# Tuning a minibinder against maize GABA transaminase POP2

The target was the mitochondrial gamma-aminobutyrate transaminase POP2 from Zea mays, of which the sequence here may represent a single domain. Its binding site combined strands, loops and neighbouring helices, with exposed hydrophobic side chains lying among charged ones.

Target sequence: GVRGPSIDPIPICRERNIVEHVNKIAPRFQEGIKAFLGSPIVGEIRGLGLILGTEFVDNKSPNDPFPAEWGVGSIFGTECEKRGMLIRVAGDNIMLSPPLIMTPNEVEEIISKFGDALKATEERIGELKSRKN

Starting 77-residue minibinder: GIGEFMLEDEEDFEEELAAAVVQSALNAEMTLDKFRSELDWLIDMFKKMYPDDVDDEKFEELKQELLAEFEEEKANQ

Predicted complex (target, then binder):
């Protein structure tokens, strides 16, 4: 960590407009997560500010859902949890809603962990597809 | 007192979250129709994530408040 004694993470948002803080960090957060739209298992990434939802589908089509029993959303959630990132999961949808006082370094950490968890999920799906026989 | 401070902090946090959502849409230069679409999508997602807390009347009230704030801020700049 880079925690210094000179900065209290809570006062920075209370001393400054939270809207102004979110305005500063949200573009990078949005851009970084939305870059994963290139994944073959991601259909949509949508949201506002620091709230982003992700839908997992096969072939980038809402008409081509993964078999529910595969639990793709849960696989992704588990991979995130392994990396210290707790997210909300419902079916094959997940939601990121990090704290409004999140730092730029934490934004980069979330993007990196999201990407690593996504890659692990893609590999697990590949395994599941190979066992489809 | 401390109690009032904690209650005001919770109210201020909810208001700040709502304002951040509106400001995000303004910064993205969304039309009203686009913002409404994003709100509908997010509300649907919240219902999926928190099925025990679904209250359609409260979601509709929140949506209308956010849309009204968006229009007000857009008219100012």
């Amino acid at each position: 960590g880079v925690r210094g004694p000179s900065i209290d993470p809570i006062p920075i948002c209370r001393e400054r407009n939270i809207v102004e803080h979110v305005n500063k960090i949200a573009p990078r957060f949005q851009e970084g997560i939305k870059a994963f739209l290139g994944s073959p298992i991601v259909g949509e990434i949508r949201g506002l500010g620091l709230i982003l939802g992700t839908e997992f589908v096969d072939n980038k089509s809402p008409n081509d859902p993964f078999p529910a029993e595969w639990g793709v959303g849960s696989i992704f959630g588990t991979e995130c949890e392994k990396r210290g990132m707790l997210i909300r999961v419902a079916g094959d949808n997940i939601m990121l809603s990090p704290p409004l006082i999140m730092t730029p370094n934490e934004v980069e950490e979330i993007i990196s962990k999201f990407g690593d968890a996504l890659k692990a999920t893609e590999e697990r799906i590949g395994e599941l597809k190979s066992r489809k026989n | 007192g401390i109690g009032e401070f904690m209650l005001e902090d919770e109210e201020d946090f909810e208001e700040e979250l709502a304002a951040a959502v509106v400001q995000s849409a303004l910064n993205a230069e969304m039309t009203l129709d686009k913002f409404r679409s994003e709100l509908d999508w997010l509300i649907d997602m919240f219902k999926k994530m928190y099925p025990d807390d679904v209250d359609d009347e409260k979601f509709e009230e929140l949506k209308q408040e956010l849309l009204a704030e968006f229009e007000e801020e857009k008219a100012n700049q």

All structures and changes in binding described here came from computation, with nothing measured in the lab.

In the starting model, the binder's first two helices touched target I18, V19, V22, N23 and L100, while side chains from helices 2 and 3 gathered around target L48. Helix 3 also ran past target R46 and reached the stretch from R88 to M95. Each round was built on and compared with the parent, meaning the best design up to that point.

## Round 1: D9I and M45T

Together, D9I and M45T had a negative predicted effect. Binder position 9, in a loop, only grazed the target with either side chain. In helix 3, M45 had rested against target N93, whereas the shorter threonine met M95. The binder shifted, and its W41 lost a hydrogen bond to target E44. Neither mutation could be blamed alone.

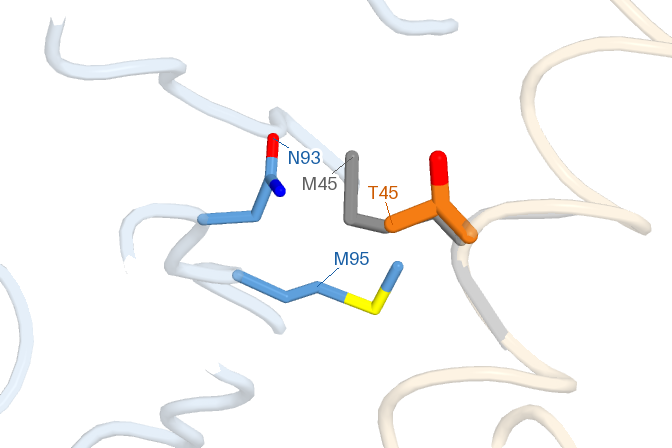
M45T is shown near target N93 and M95, with the old side chain gray, the new one orange and target residues blue. In every panel, a dashed line is a polar contact in that particular model; the text counts only contacts that most of the models share.

## Round 2: W41P

The predicted effect of W41P was strongly negative. The tryptophan had covered target R46 and G53 and hydrogen-bonded to E44, while proline offered only a backbone hydrogen bond to R46. The binder moved, losing contacts with target I18, V22 and L100. Besides removing a broad ring, proline probably strained helix 3.

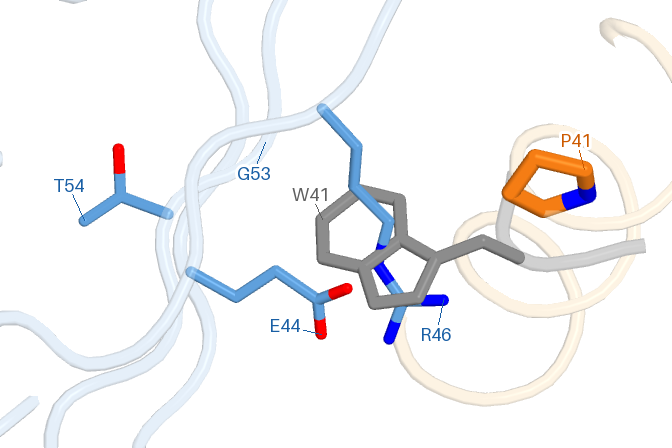
W41P is shown with target E44, R46, G53 and T54.

## Round 3: E16D and E38K

Pairing E16D with E38K gave a strongly negative prediction. In helix 1, D16 still touched target I18. In helix 3, K38 stayed against target L48 but lost the salt bridge to R46, and the binder shifted. Placing a positive charge beside that arginine was the likelier problem, although the mutations were not separated.

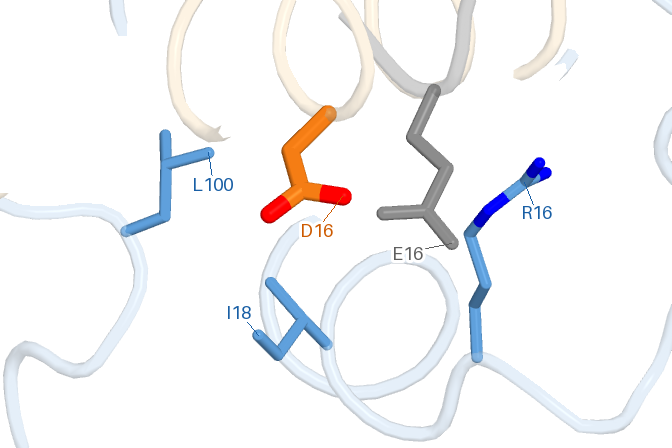
E16D appears beside target R16, I18 and L100.

## Round 4: E38D

E38D was neutral in the prediction, so the parent stayed. Aspartate preserved both the salt bridge to target R46 and the contact with L48, while a few contacts elsewhere came and went. A shorter side chain appeared acceptable here when it kept the negative charge.

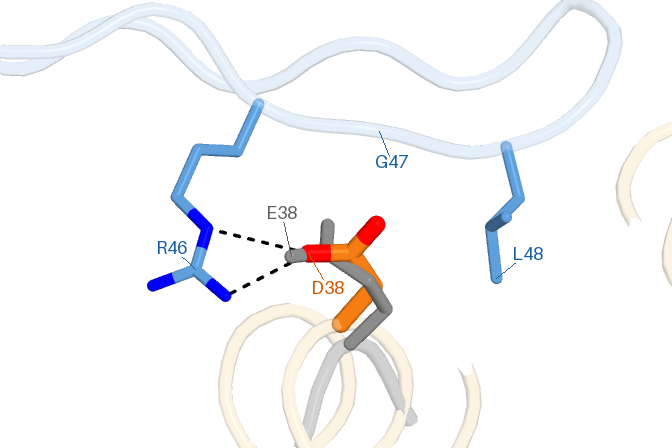
E38D is drawn with target R46, G47 and L48.

## Round 5: V21A

For V21A the predicted effect was positive, and this variant became the parent. Alanine in helix 2 touched target L48 as valine had, but the binder settled differently. Its G3 formed backbone hydrogen bonds with target G84 and L86, and its F5 met target M85, while earlier contacts made by binder E16, L17 and A20 were lost. The smaller side chain may have permitted a fit that engaged the N-terminal loop.

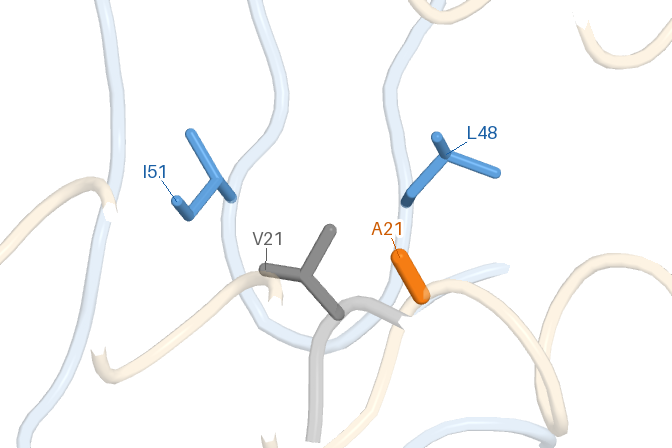
V21A is shown next to target L48 and I51.

## Round 6: F35E

F35E had a large negative predicted effect. The phenylalanine in helix 3 had lain against target L48, which glutamate hardly reached. The binder moved and lost backbone hydrogen bonds to target L86 and S97. A carboxylate was probably a poor replacement for a ring covering an exposed leucine.

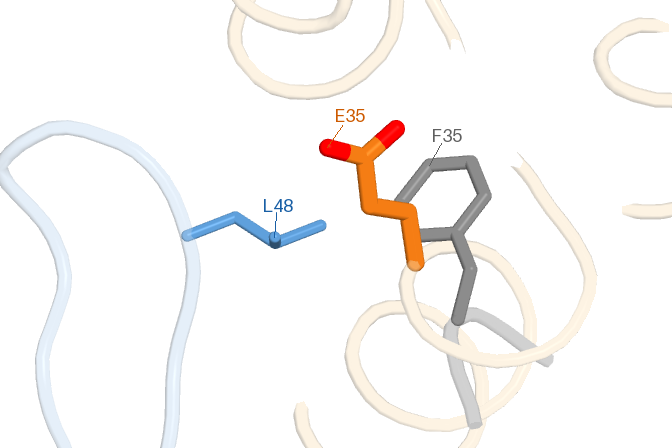
F35E is pictured with target L48.

## Round 7: F5M and E16Y

The prediction for F5M with E16Y was positive, and both were carried forward. In the N-terminal loop, M5 kept the backbone pairing with target L86 and S97 and nestled among I87, L96, P98 and I110. Binder E16 had contacted target I51, S97 and L100; tyrosine extended this to L50 and P98, with a hydrogen bond to the P98 backbone. Broader coverage of that largely nonpolar patch may have helped, but the credit belonged to the pair.

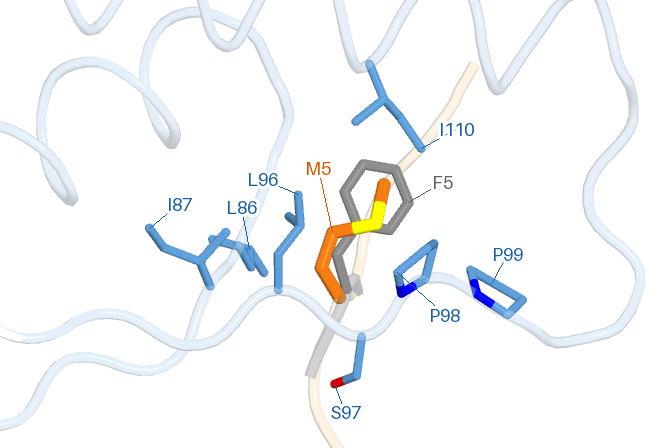
F5M is shown among target L86, I87, L96, S97, P98, P99 and I110.

## Round 8: I2P

I2P made no appreciable predicted difference and was not kept. Isoleucine had touched target M85, E106, E109 and I110, of which proline retained E106 and I110. The tip of the binder's loop apparently tolerated some loss of packing.

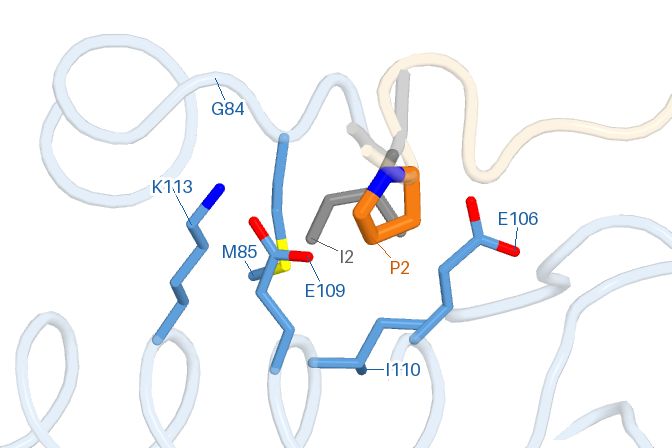
I2P appears with target M85, E106, E109 and I110.

## Round 9: E4N and M49F

Combining E4N and M49F produced a negative predicted effect. In the binder's loop, N4 loosened the contact with target L86. At the end of helix 3, F49 touched the same target residues as methionine, between R88 and M95. Elsewhere, hydrogen bonds to target S97 and R46 disappeared. The contacts did not reveal which mutation was responsible.

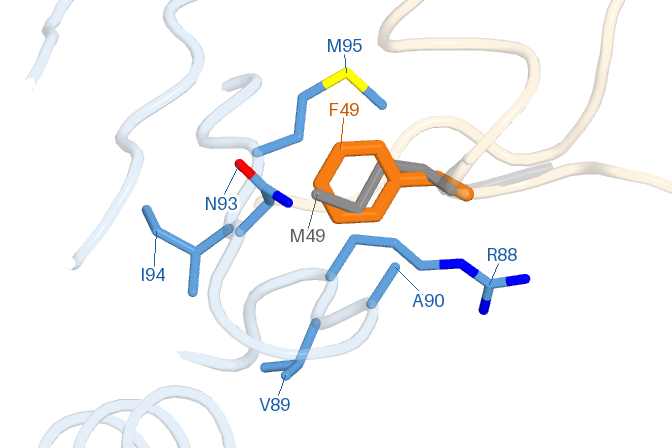
M49F is drawn against target R88, V89, A90, N93, I94 and M95.

## Round 10: W41E

W41E came out negative in the prediction. Glutamate stayed against target R46 and gained a salt bridge to it, but gave up the tryptophan's contact with G53. Binder S37 also lost its hydrogen bond to target R46. As with proline, losing the broad aromatic surface seemed costly, and a new charge pair did not make up for it.

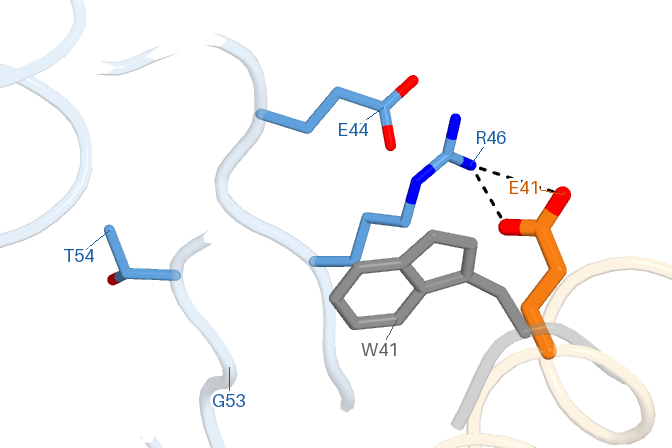
W41E is shown beside target E44, R46, G53 and T54.

## Round 11: M49R

With M49R, the predicted effect was strongly negative. Arginine added a hydrogen bond to the backbone of target N93, but lost methionine's packing against V89 and I94 and its backbone hydrogen bond to R88. A charged group probably suited this partly hydrophobic surface poorly, especially next to target R88.

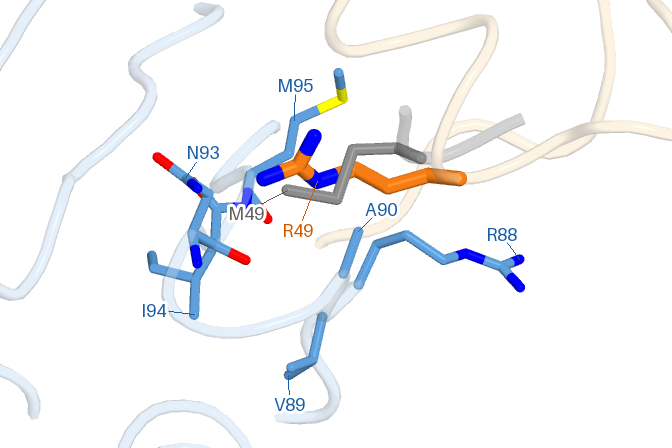
M49R is pictured with target R88, V89, A90, N93, I94 and M95.

## Round 12: M5R

A negative effect was predicted for M5R. Methionine had paired its backbone with target L86 and S97 while tucking its side chain among nonpolar residues. Arginine held no stable contact at all, and neighbouring binder G3 and E4 lost their contacts with target L86. This suggested that a hydrophobic side chain at position 5 helped anchor the loop.

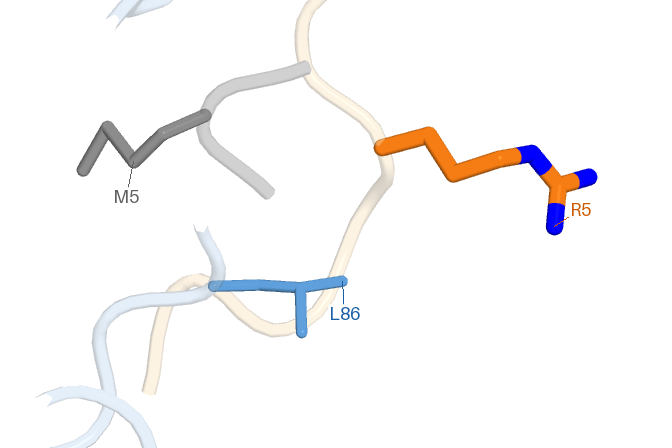
M5R is shown near target L86, with the old binder laid onto the new pose.

## Round 13: A21S

The predicted effect of A21S was neutral, and alanine remained. Serine touched target L48 just as alanine had. Taken with the earlier valine comparison, this suggested that small size mattered more than hydrophobicity at this spot in helix 2.

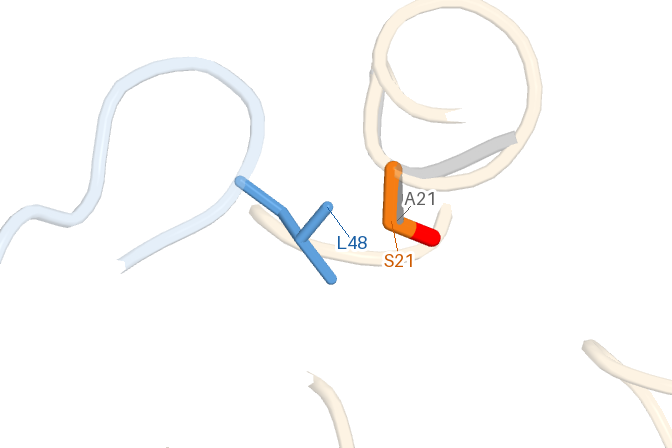
A21S appears next to target L48.

## Round 14: A20G

A20G had a positive predicted effect and joined the parent. Lying between helices 1 and 2, this residue only brushed target V22, N23 and G49 before and after. Nearby, binder L17 gained contact with target I51, and binder A19 with target V22, though some contacts elsewhere were lost. Glycine may have eased the turn and helped its neighbours settle, since its own contacts did not explain the gain.

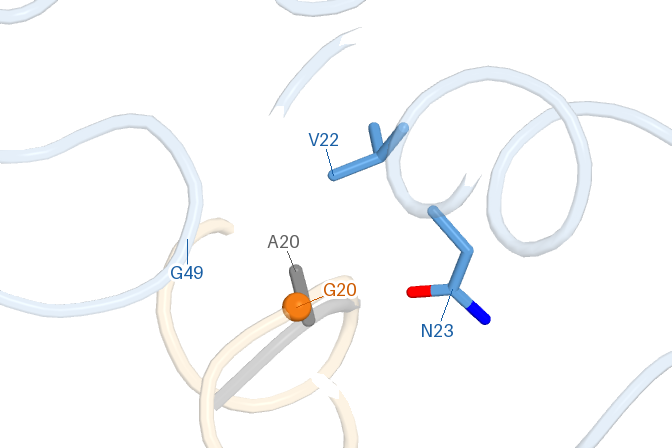
A20G is drawn with target V22, N23 and G49.

## Round 15: M5Y

M5Y left predicted binding essentially unchanged, so methionine stayed. Tyrosine preserved the backbone pairing with target L86 and S97 and the packing against L96, P98, P99 and I110, trading I87 for M85. Unlike arginine, a large uncharged ring appeared able to do the same anchoring job.

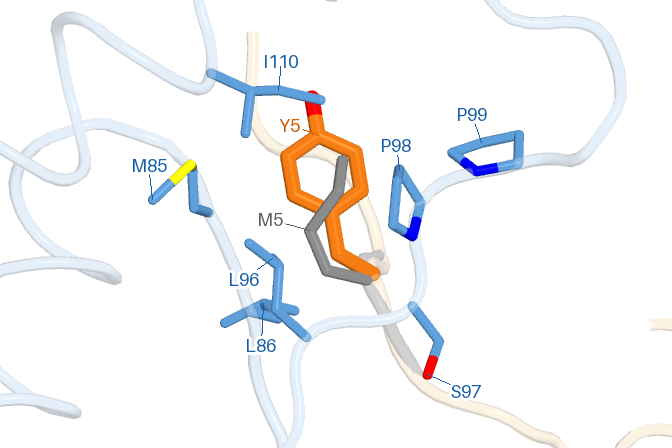
M5Y is shown among target M85, L86, L96, S97, P98, P99 and I110.

## Round 16: L17Y

The prediction for L17Y was sharply negative. Leucine in helix 1 had sat against target I51, which tyrosine only skimmed. Binder L7 also lost target I51, and binder Y16 lost target L50. The larger ring probably did not fit this space and disturbed the packing around it.

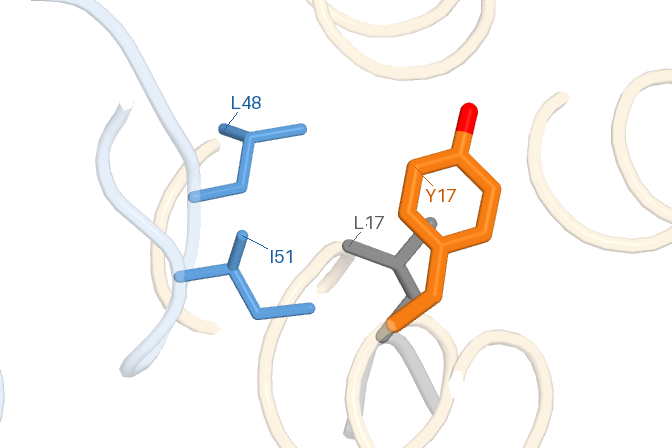
L17Y is pictured beside target L48 and I51.

## Round 17: E15R and Y16V

Made together in helix 1, E15R and Y16V had a neutral predicted effect, and neither was retained. R15 made only glancing contact with target L100, where glutamate had packed. V16 kept target L50, I51 and L100 but lost S97 and P98, including the hydrogen bond. Those extra tyrosine contacts may have been dispensable, although R15 or new packing by binder M5 could have compensated.

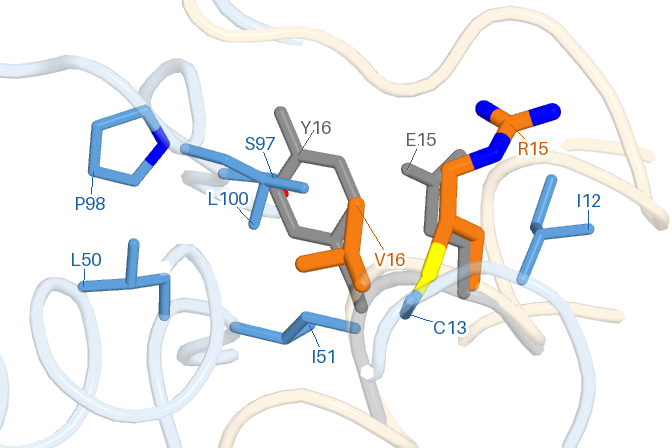
Y16V and E15R appear with target C13, L50, I51, S97, P98 and L100.

## Round 18: E38F

E38F was strongly negative for predicted binding. Phenylalanine lay against target G47 and L48 but could not form glutamate's salt bridge to R46. Since aspartate had been tolerated and the lysine-containing pair had fared badly, the simplest reading was that binder position 38 needed a negative charge.

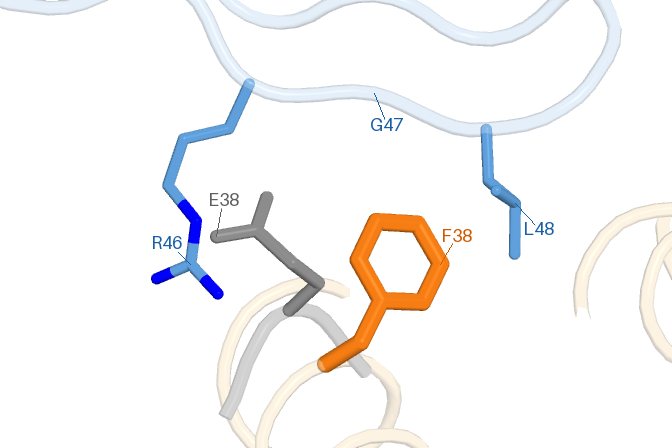
E38F is shown with target R46, G47 and L48.

## Round 19: S24L

For S24L, the predicted effect was negative. Leucine in helix 2 maintained contact with target L48 but lost serine's hydrogen bond to the backbone of target G49. Binder A21 also came away from target L48, and binder L17 from target I51. A small hydroxyl-bearing residue seemed to suit this loop better than extra hydrophobic bulk.

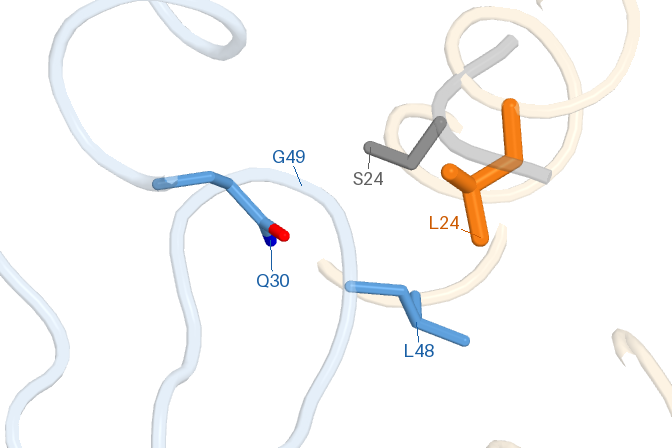
S24L is drawn near target Q30, L48 and G49.

## The best design and what this target wanted

The best design was the parent established in round 14, carrying F5M, E16Y, A20G and V21A. Its predicted binding was far better than that of the starting design, and its interface was modelled with confidence.

Final sequence: GIGEMMLEDEEDFEEYLAAGAVQSALNAEMTLDKFRSELDWLIDMFKKMYPDDVDDEKFEELKQELLAEFEEEKANQ

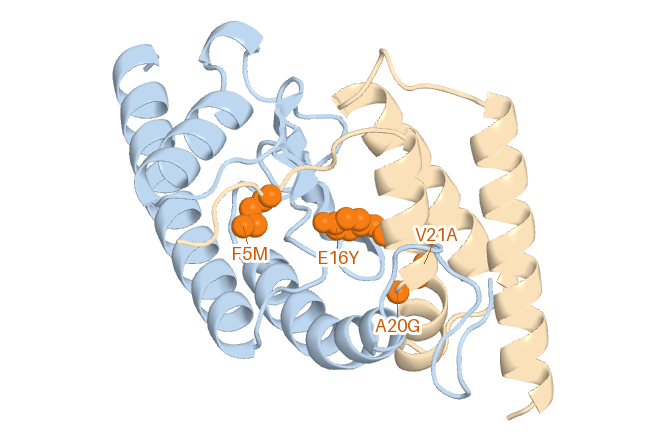
The whole final complex is shown with the target pale blue, the binder pale orange and side chains that differ from the start as orange spheres.

The predictions favored a binder whose N-terminal loop paired its backbone with target G84, L86 and S97, anchored by a large uncharged side chain such as methionine or tyrosine at position 5. In helix 1, they favored nonpolar coverage of target L50, I51 and L100 from position 16, though that position was only changed in pairs, and leucine over tyrosine at 17. Small residues did best around the following turn and in helix 2: glycine at 20, alanine or serine at 21, and serine at 24 to reach the backbone of target G49.

Along helix 3, the favored arrangement placed binder F35 against target L48, an acidic residue at 38 opposite target R46, tryptophan at 41 across target R46 and G53, and methionine at 49 on the target's R88 to M95 stretch. The predictions argued against charges at binder packing positions 5, 35, 41 and 49, proline at 41, added bulk at 17, 21 or 24, and removal of the negative charge at 38.